# Designing a minibinder for HxlR

The target is the HTH-type transcriptional activator HxlR from Myroides.

Target sequence: MGIKDSMSILSGKWKLHILGTLLLHDKLRFMELQRALGDISAKVLSKELRDLELNQLIYRTEIDGAVVAVEYEISPFGITLTPVIQSLANWGNTYRQEIIQQMEKNKGLKTK

Starting binder: SIIDDILDEIDEGYDAADDLKDLILDFVRERRRRRRRRGGSRGDDDRDARAVSIVYSIYVSLITFLDQLKDIAELLKEAEDDDDDDDDD

Folding the sequences together gives this model.
């Protein structure tokens, strides 16, 4: 289910914030990312990063073979979310106009 | 209700959008401070501008989408209330 998977990625409190941070800063280590996000716990950040990596939206790279020197960056696939969000906004505007048109027709029939 | 659940998801979406806006503002402030201390290079400024442009586009698109969803959800909620009143007839 492509739409459900896309909505799960877009609807999370932290996923867009993480992706935006990595777009702005290129590569960040775990603690740098945690500081940039503010109130996120290490447990929640670790879970969100694993989800994003599993969905191939970010890369995780070990520097010099040390786990303490892990860096995160947005992937080329992750960058493709930008036009997807833009298209969704455009579609939402069309759908809103359709709903408004239906409600105006119903009110017109009701009013006589 | 499904409509109330949608409105709650929309509120979470606005929170995410506010985080993106704050991200952009914090990034711009930090890069301005660094330029004053070290001076800027043209390549770094171009990269920063492109990165900001991308995140800003996401922010604007997200706000626009959420505004439309909120309007739709509120209209549907009003229609649902009108139908409930008519059921007694």
């Amino acid at each position: 289910m492509g739409i459900k998977d896309s909505m799960s990625i877009l609807s999370g409190k932290w996923k867009l914030h993480i992706l935006g941070t990595l777009l702005l800063h290129d590569k960040l280590r775990f603690m740098e990312l945690q500081r940039a996000l503010g109130d996120i716990s290490a447990k929640v950040l670790s879970k969100e990063l694993r989800d994003l990596e599993l969905n191939q939206l970010i890369y995780r790279t070990e520097i010099d073979g040390a786990v303490v020197a892990v860096e995160y960056e947005i992937s080329p696939f992750g960058i493709t979310l930008t036009p997807v969000i833009q298209s969704l906004a455009n579609w939402g505007n069309t759908y809103r106009q359709e709903i408004i048109q239906q409600m105006e027709k119903n009110k017109g029939l009701k009013t006589k | 209700s499904i409509i109330d659940d949608i409105l709650d998801e929309i509120d979470e979406g606005y929170d995410a959008a506010d985080d993106l806006k704050d991200l952009i503002l914090d990034f711009v402030r930090e890069r301005r401070r660094r330029r004053r201390r070290r001076g800027g290079s043209r390549g770094d400024d171009d990269r920063d501008a492109r990165a900001v442009s991308i995140v800003y586009s996401i922010y604007v698109s997200l706000i626009t989408f959420l505004d439309q969803l909120k309007d739709i959800a509120e209209l549907l909620k009003e229609a649902e209330d009108d139908d409930d009143d008519d059921d007694d007839d």

All structures and binding outcomes here are computational predictions, and none has been measured.

## Step 1. How do E9D and L23K in the binder's first helix fare?

Result: The variant ranks worse than the starting design, which remains the current lead. E9D shortens an acidic side chain, and L23K swaps a hydrophobic one for a positive charge. Neither design has a reliable placement on the target, so contacts cannot explain the difference.

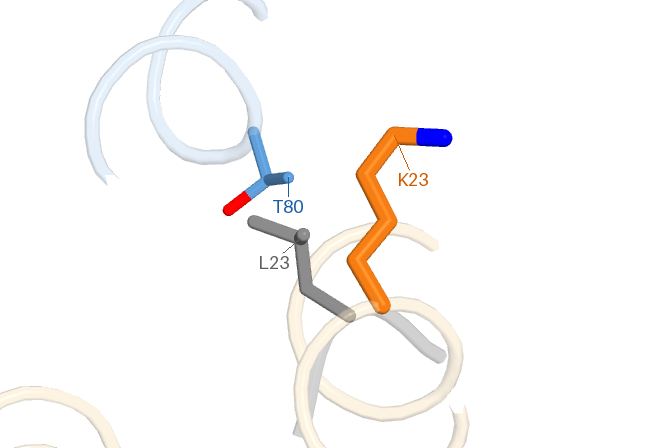
L23K near target T80, with the old binder overlaid on the new pose; old side chains are gray, new ones orange and target residues blue. The close-ups each come from a single predicted structure, whose polar contacts are dashed; the discussion ignores those that don't recur across predictions.

## Step 2. What comes of I58V and I72Y in the second helix?

Result: This pair scores below the current lead and is dropped. One isoleucine shrinks and the other becomes a large aromatic residue, but the binding pose stays too uncertain to interpret.

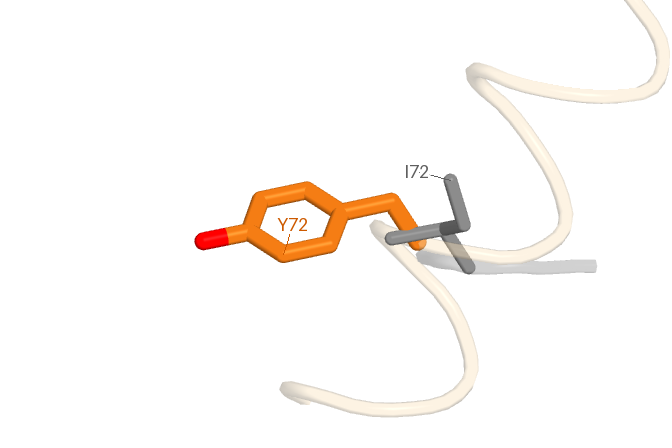
I72Y, with the old binder overlaid on the new pose and no target residue near enough to draw.

## Step 3. What about I58L with F65Y?

Result: The design ranks worse, so the starting sequence stays. These second-helix mutations move a branch point and add a hydroxyl to a ring. Again there are no dependable contacts to compare.

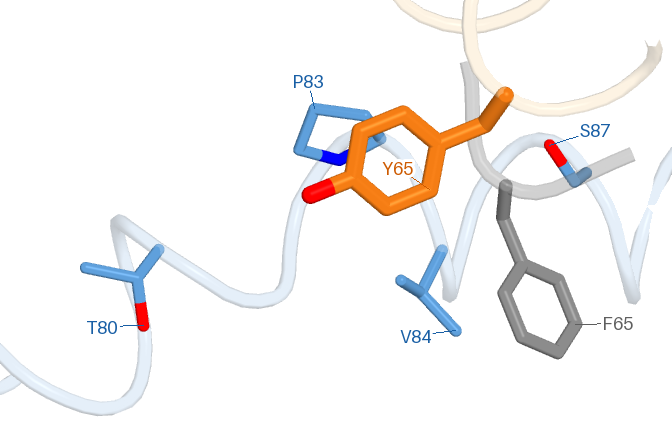
F65Y with target T80, P83, V84 and S87, the old binder overlaid on the new pose.

## Step 4. How does the binder respond to D19G and Q68D?

Result: It scores above the starting design and becomes the current lead. A credible pose appears for the first time. In the first helix, binder G19 just grazes target H17. In the second, binder D68 lies against target G92, N93 and R96 and hydrogen-bonds to the N93 backbone.

A negative charge should suit the neighborhood of R96, and removing the aspartate at 19 may make room near H17. Either mutation, or both, could be responsible.

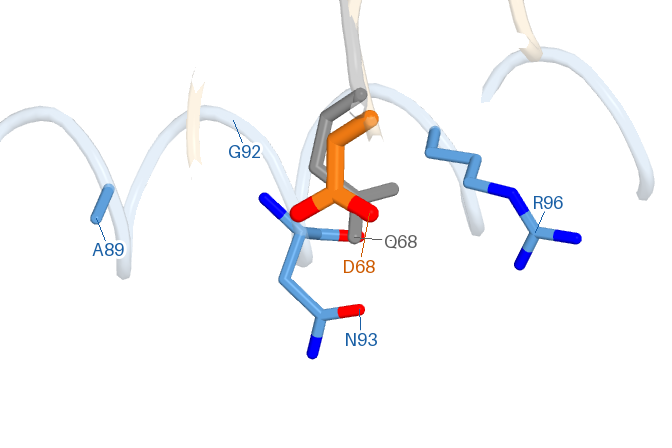
Q68D with target A89, G92, N93 and R96.

## Step 5. Does L62I on its own change anything?

Result: It ranks better and is kept. In the second helix, binder L62 only brushes target L10, L16 and I85, whereas I62 packs against L10 and L16. The two side chains are equal in size and both hydrophobic, so isoleucine's shape probably fits these leucines more closely.

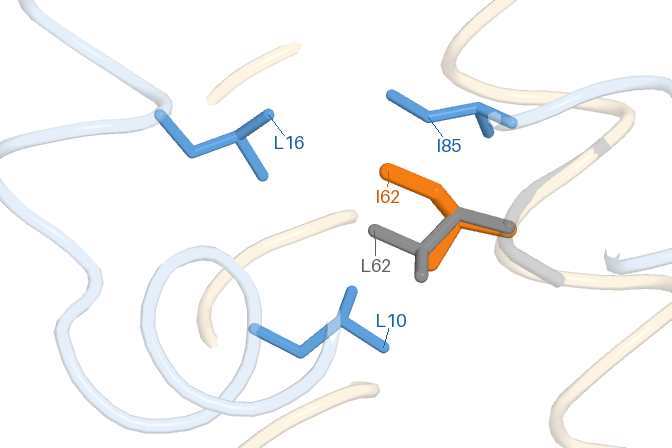
L62I with target L10, L16 and I85.

## Step 6. What happens with E12D and I72V?

Result: The pair scores above the current lead, and both mutations carry forward. Binder E12 skims target L10 and S11, while the shorter D12 makes no consistent contact. Binder V72 keeps isoleucine's contacts with target Y95 and R96 and adds I99. The smaller side chain may let the helix sit closer, though its effect cannot be separated from that of E12D.

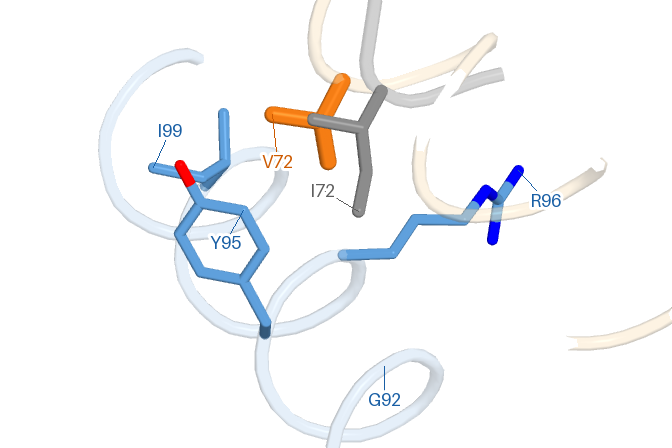
I72V with target G92, Y95, R96 and I99.

## Step 7. How do I54T and L69M compare with the current lead?

Result: This variant ranks better and takes over. Binder T54 is smaller and more polar than isoleucine but still rests on target L23. Binder L69 makes only glancing contact with target Y95, whereas M69 packs against both G92 and Y95. Methionine's flexible chain plausibly follows this surface better, although neither mutation is tested alone.

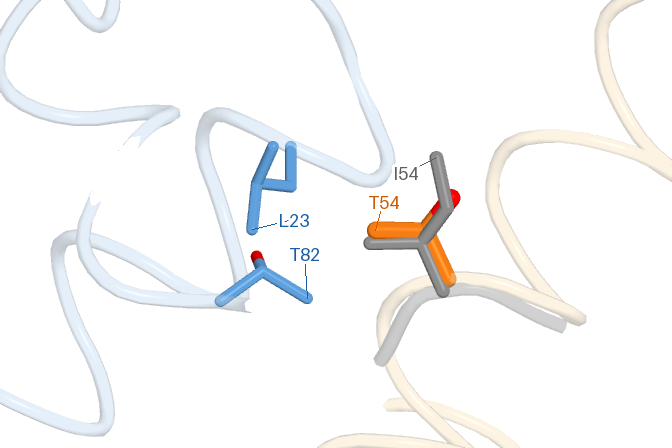
I54T with target L23 and T82.

## Step 8. What is the effect of G13L with S61N?

Result: The design scores far below the current lead and is discarded. Binder L13 reaches target L10, where glycine has no lasting contact. Binder N61 keeps serine's contacts with target I85 and Q86 and adds A89. Meanwhile, binder A16 loses its contact with target K13. One or both larger side chains may be wedging the surfaces apart.

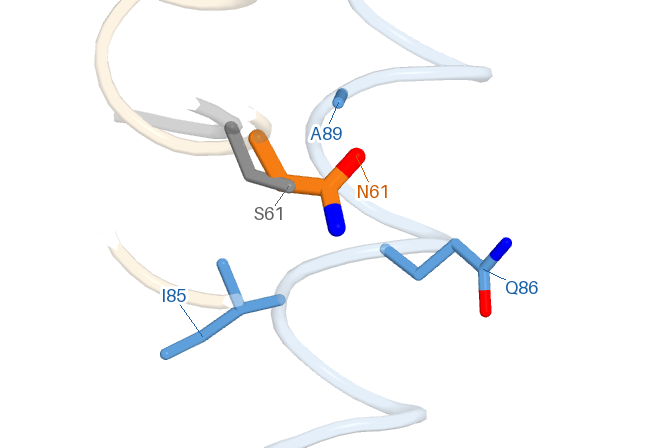
S61N with target I85, Q86 and A89.

## Step 9. And if S61N is paired with L75R?

Result: The variant ranks far worse, and neither mutation is kept. In the current lead, binder S61 sits against target I85 and Q86, and binder L75 lightly touches target I99, I100 and M103. With asparagine and arginine in their places, the pose becomes uncertain. Crowding at 61 or the new charge at 75 could account for this.

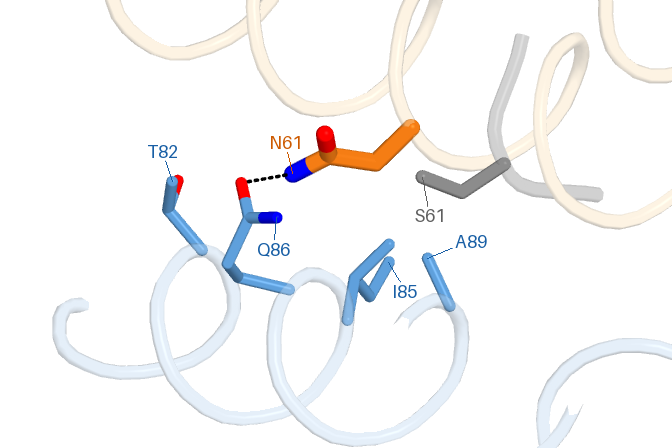
S61N with target T82, I85, Q86 and A89.

## Step 10. How does S61N fare alongside I58F?

Result: It scores far below the current lead, which stands. Binder F58 adds target L23 and L81 to isoleucine's contacts with T82 and I85. Binder N61 adds target A89 and a hydrogen bond to Q86.

However, the pose shifts. Binder M69 gains target W91, but binder R47 loses its hydrogen bond to the target L23 backbone, binder I62 leaves target L16, and binder F65 leaves target A89. The added bulk appears to buy local contacts at the expense of the wider fit.

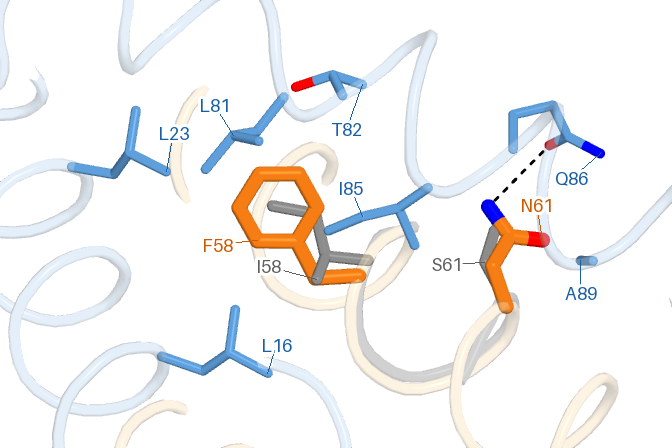
I58F and S61N with target L16, L23, L81, T82, I85, Q86 and A89.

## Step 11. What do F27V and V52F do together?

Result: They rank far worse and are set aside. In the current lead, F27 in the binder's first helix covers target L24 and H25, while V52 in the second only grazes target L24. Exchanging the two residue types leaves no trustworthy pose. Losing the ring at 27 or adding one at 52 might be the cause.

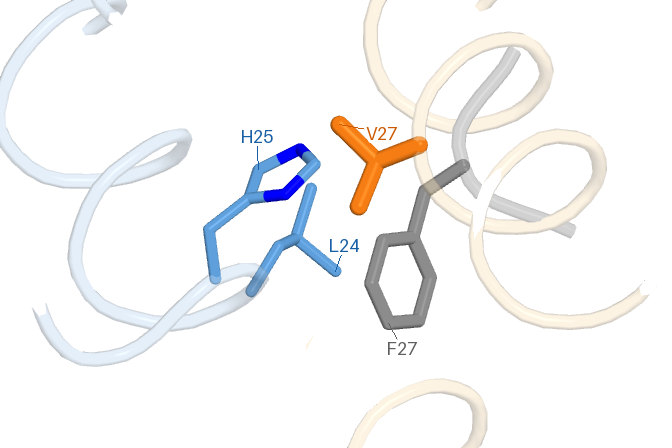
F27V with target L24 and H25, the variant overlaid on the earlier pose.

## Step 12. What does F27A do alone?

Result: The mutant scores far below the current lead, so F27 stays. Alanine removes the ring that lies against target L24 and H25, and the binder no longer has a reliable placement. This single mutation suggests that the ring anchors the interface, and its loss could also explain step 11.

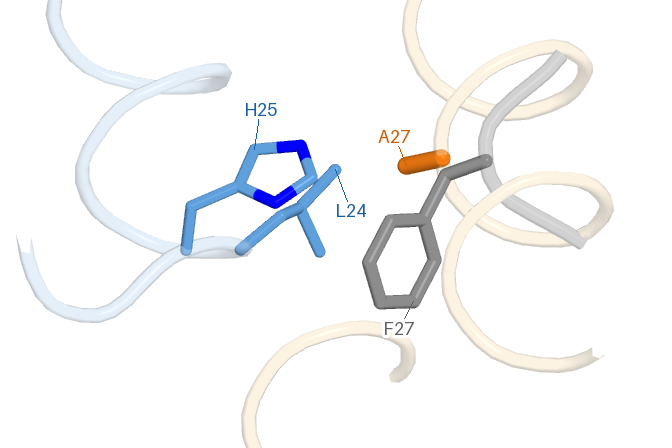
F27A with target L24 and H25.

## Step 13. Does V60S make a difference?

Result: It ranks about level with the current lead and is not adopted. Neither valine nor serine at this second-helix position touches the target consistently, which probably explains why a polar replacement is tolerated. Binder L75 settles against target I100, with no clear benefit.

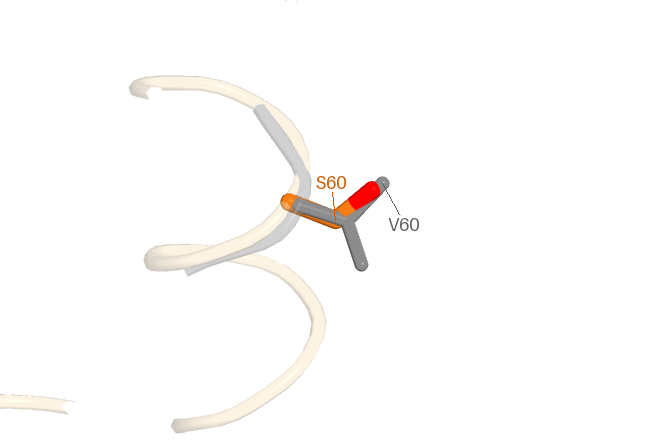
V60S, with no target residue near enough to draw.

## Step 14. How do I62F and L76V turn out?

Result: The pair ranks worse, and the current lead holds. Binder F62 contacts target L16, as I62 does. Binder L76 brushes target Y95, I99 and M103, whereas V76 packs against M103 alone. Binder S57 also gains a hydrogen bond to target Q86. These contacts do not clearly explain the decline, though a rigid ring may fit position 62 less well than isoleucine.

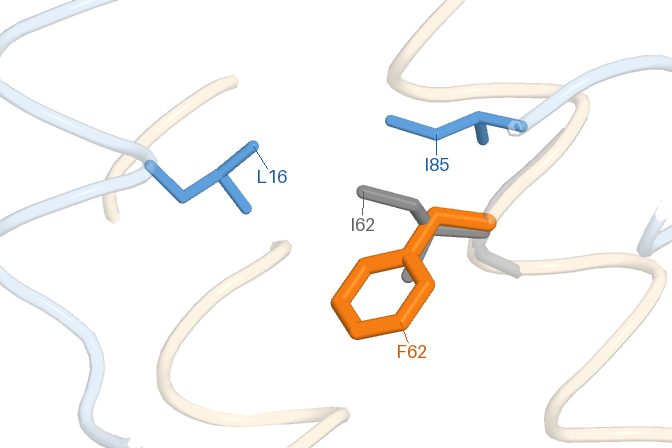
I62F with target L16 and I85.

## Step 15. What follows from V52I and L75V?

Result: The variant scores about the same as the current lead and does not replace it. Binder I52, like valine, only skims target L24. Binder V75 trades light contact with target I99, I100 and M103 for firmer packing on M103. A hydrogen bond from binder S57 to target Q86 and a salt bridge from binder D83 to target K110 appear, but bring no net gain.

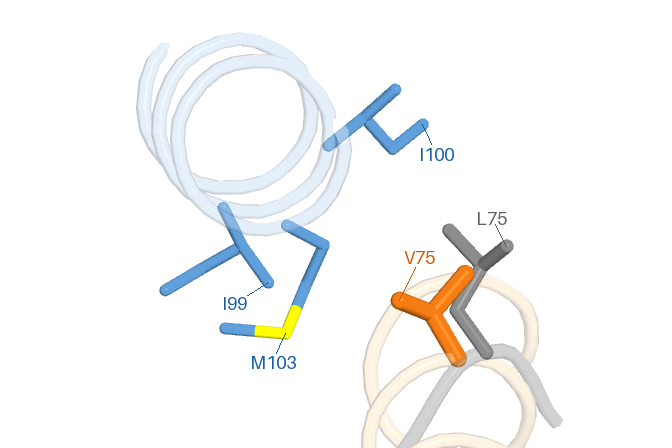
L75V with target I99, I100 and M103.

## Step 16. Where do A51F and D68N leave the design?

Result: It scores far below the current lead, and both mutations are rejected. Binder A51 normally nestles against target L24. Binder D68 contacts target G92, N93 and R96, forming a salt bridge with R96. The variant has no dependable pose. Phenylalanine may be too large at 51, and neutral asparagine cannot form the salt bridge, but their effects are not separated.

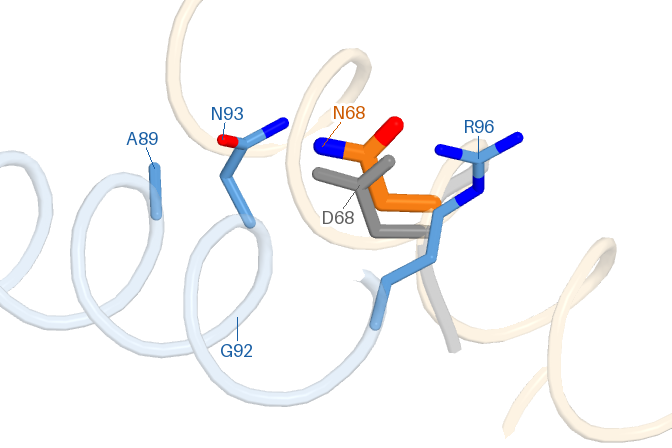
D68N with target A89, G92, N93 and R96, the variant overlaid on the earlier pose.

## Step 17. What about A51T with S61G?

Result: This combination ranks far worse and is dropped. Binder A51 meets target L24 and binder S61 meets target I85 and Q86, but after the mutations the placement is uncertain. Branched threonine may crowd L24, while glycine removes the side chain at 61 and tends to destabilize a helix. Either could be enough.

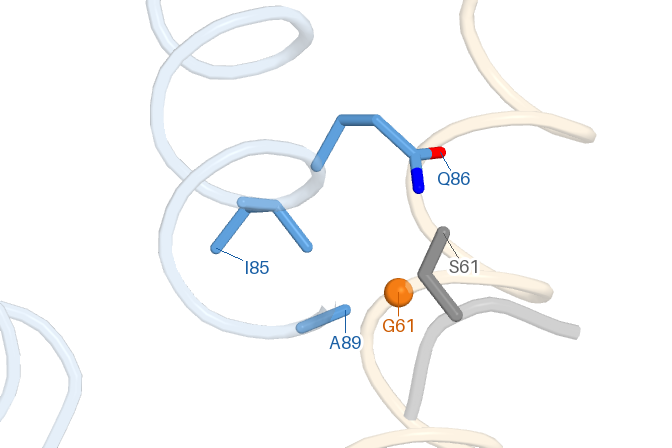
S61G with target I85, Q86 and A89.

## Step 18. How does L75R fare by itself?

Result: It scores on a par with the current lead, which is retained. Where binder L75 only brushes target I99, I100 and M103, R75 packs against I100 and M103 but brings a positive charge near target R96. Packing and repulsion may offset each other. Since L75R alone is tolerated, S61N is the likelier cause of the drop in step 9.

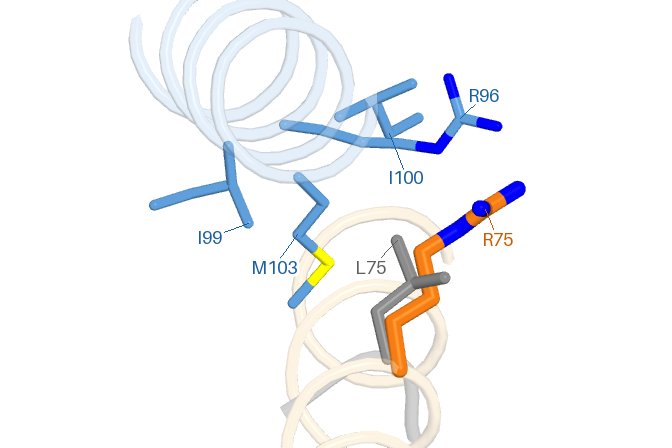
L75R with target R96, I99, I100 and M103.

## Step 19. What is the outcome of L20W and V52Y?

Result: The design ranks far worse, leaving the current lead in place. In the first helix, binder L20 packs against target L16, and in the second, binder V52 lightly touches target L24. With two large aromatic residues there, no convincing pose remains. Crowding is plausible, but it cannot be assigned to one position.

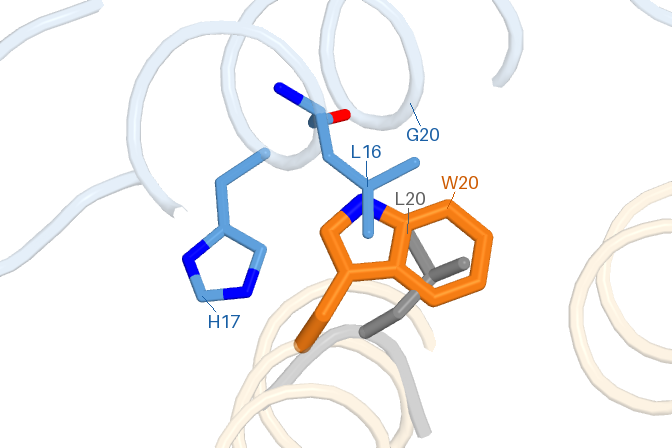
L20W with target L16, H17 and G20, the variant overlaid on the earlier pose.

## The final design

The best design is the one from step 7, carrying E12D, D19G, I54T, L62I, Q68D, L69M and I72V. It ranks far better than the starting binder and has a confidently predicted interface.

Final binder: SIIDDILDEIDDGYDAADGLKDLILDFVRERRRRRRRRGGSRGDDDRDARAVSTVYSIYVSIITFLDDMKDVAELLKEAEDDDDDDDDD

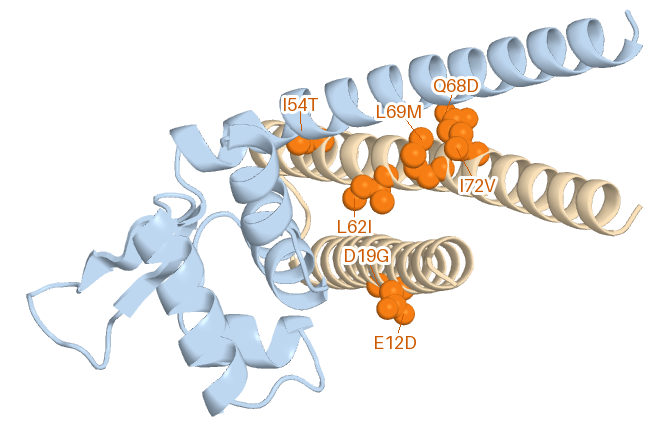
The final complex, with the target pale blue, the binder pale orange and side chains that differ from the start as orange spheres.

## What this target wants from a binder

The predictions favor a largely hydrophobic interface across two binder helices. In the first, the clearest requirement is the F27 ring against target L24 and H25. Binder A16, L20 and L23 meet target K13, L16 and H17, respectively.

In the second helix, binder A51, T54 and V55 fit against target L23 and L24, whose backbone accepts hydrogen bonds from binder R47. Branched hydrophobic residues follow, with binder I58 on target T82 and I85, and binder I62 on target L16. Serine is favored at binder 61, facing target I85 and Q86.

Farther along, binder F65 covers target L88, A89, W91 and G92, while binder M69 and V72 pack around target Y95. Acidic binder residues D68 and D71 form salt bridges with target R96. Binder positions 60 and 75 tolerate the replacements tested singly.

The predictions argue against shrinking binder F27. They also caution against replacing S61, neutralizing D68, enlarging A51, or adding aromatic bulk at binder 20, 52, 58 or 62, although these warnings all come from paired mutations. Extra contacts are expected to help only when they preserve the overall fit.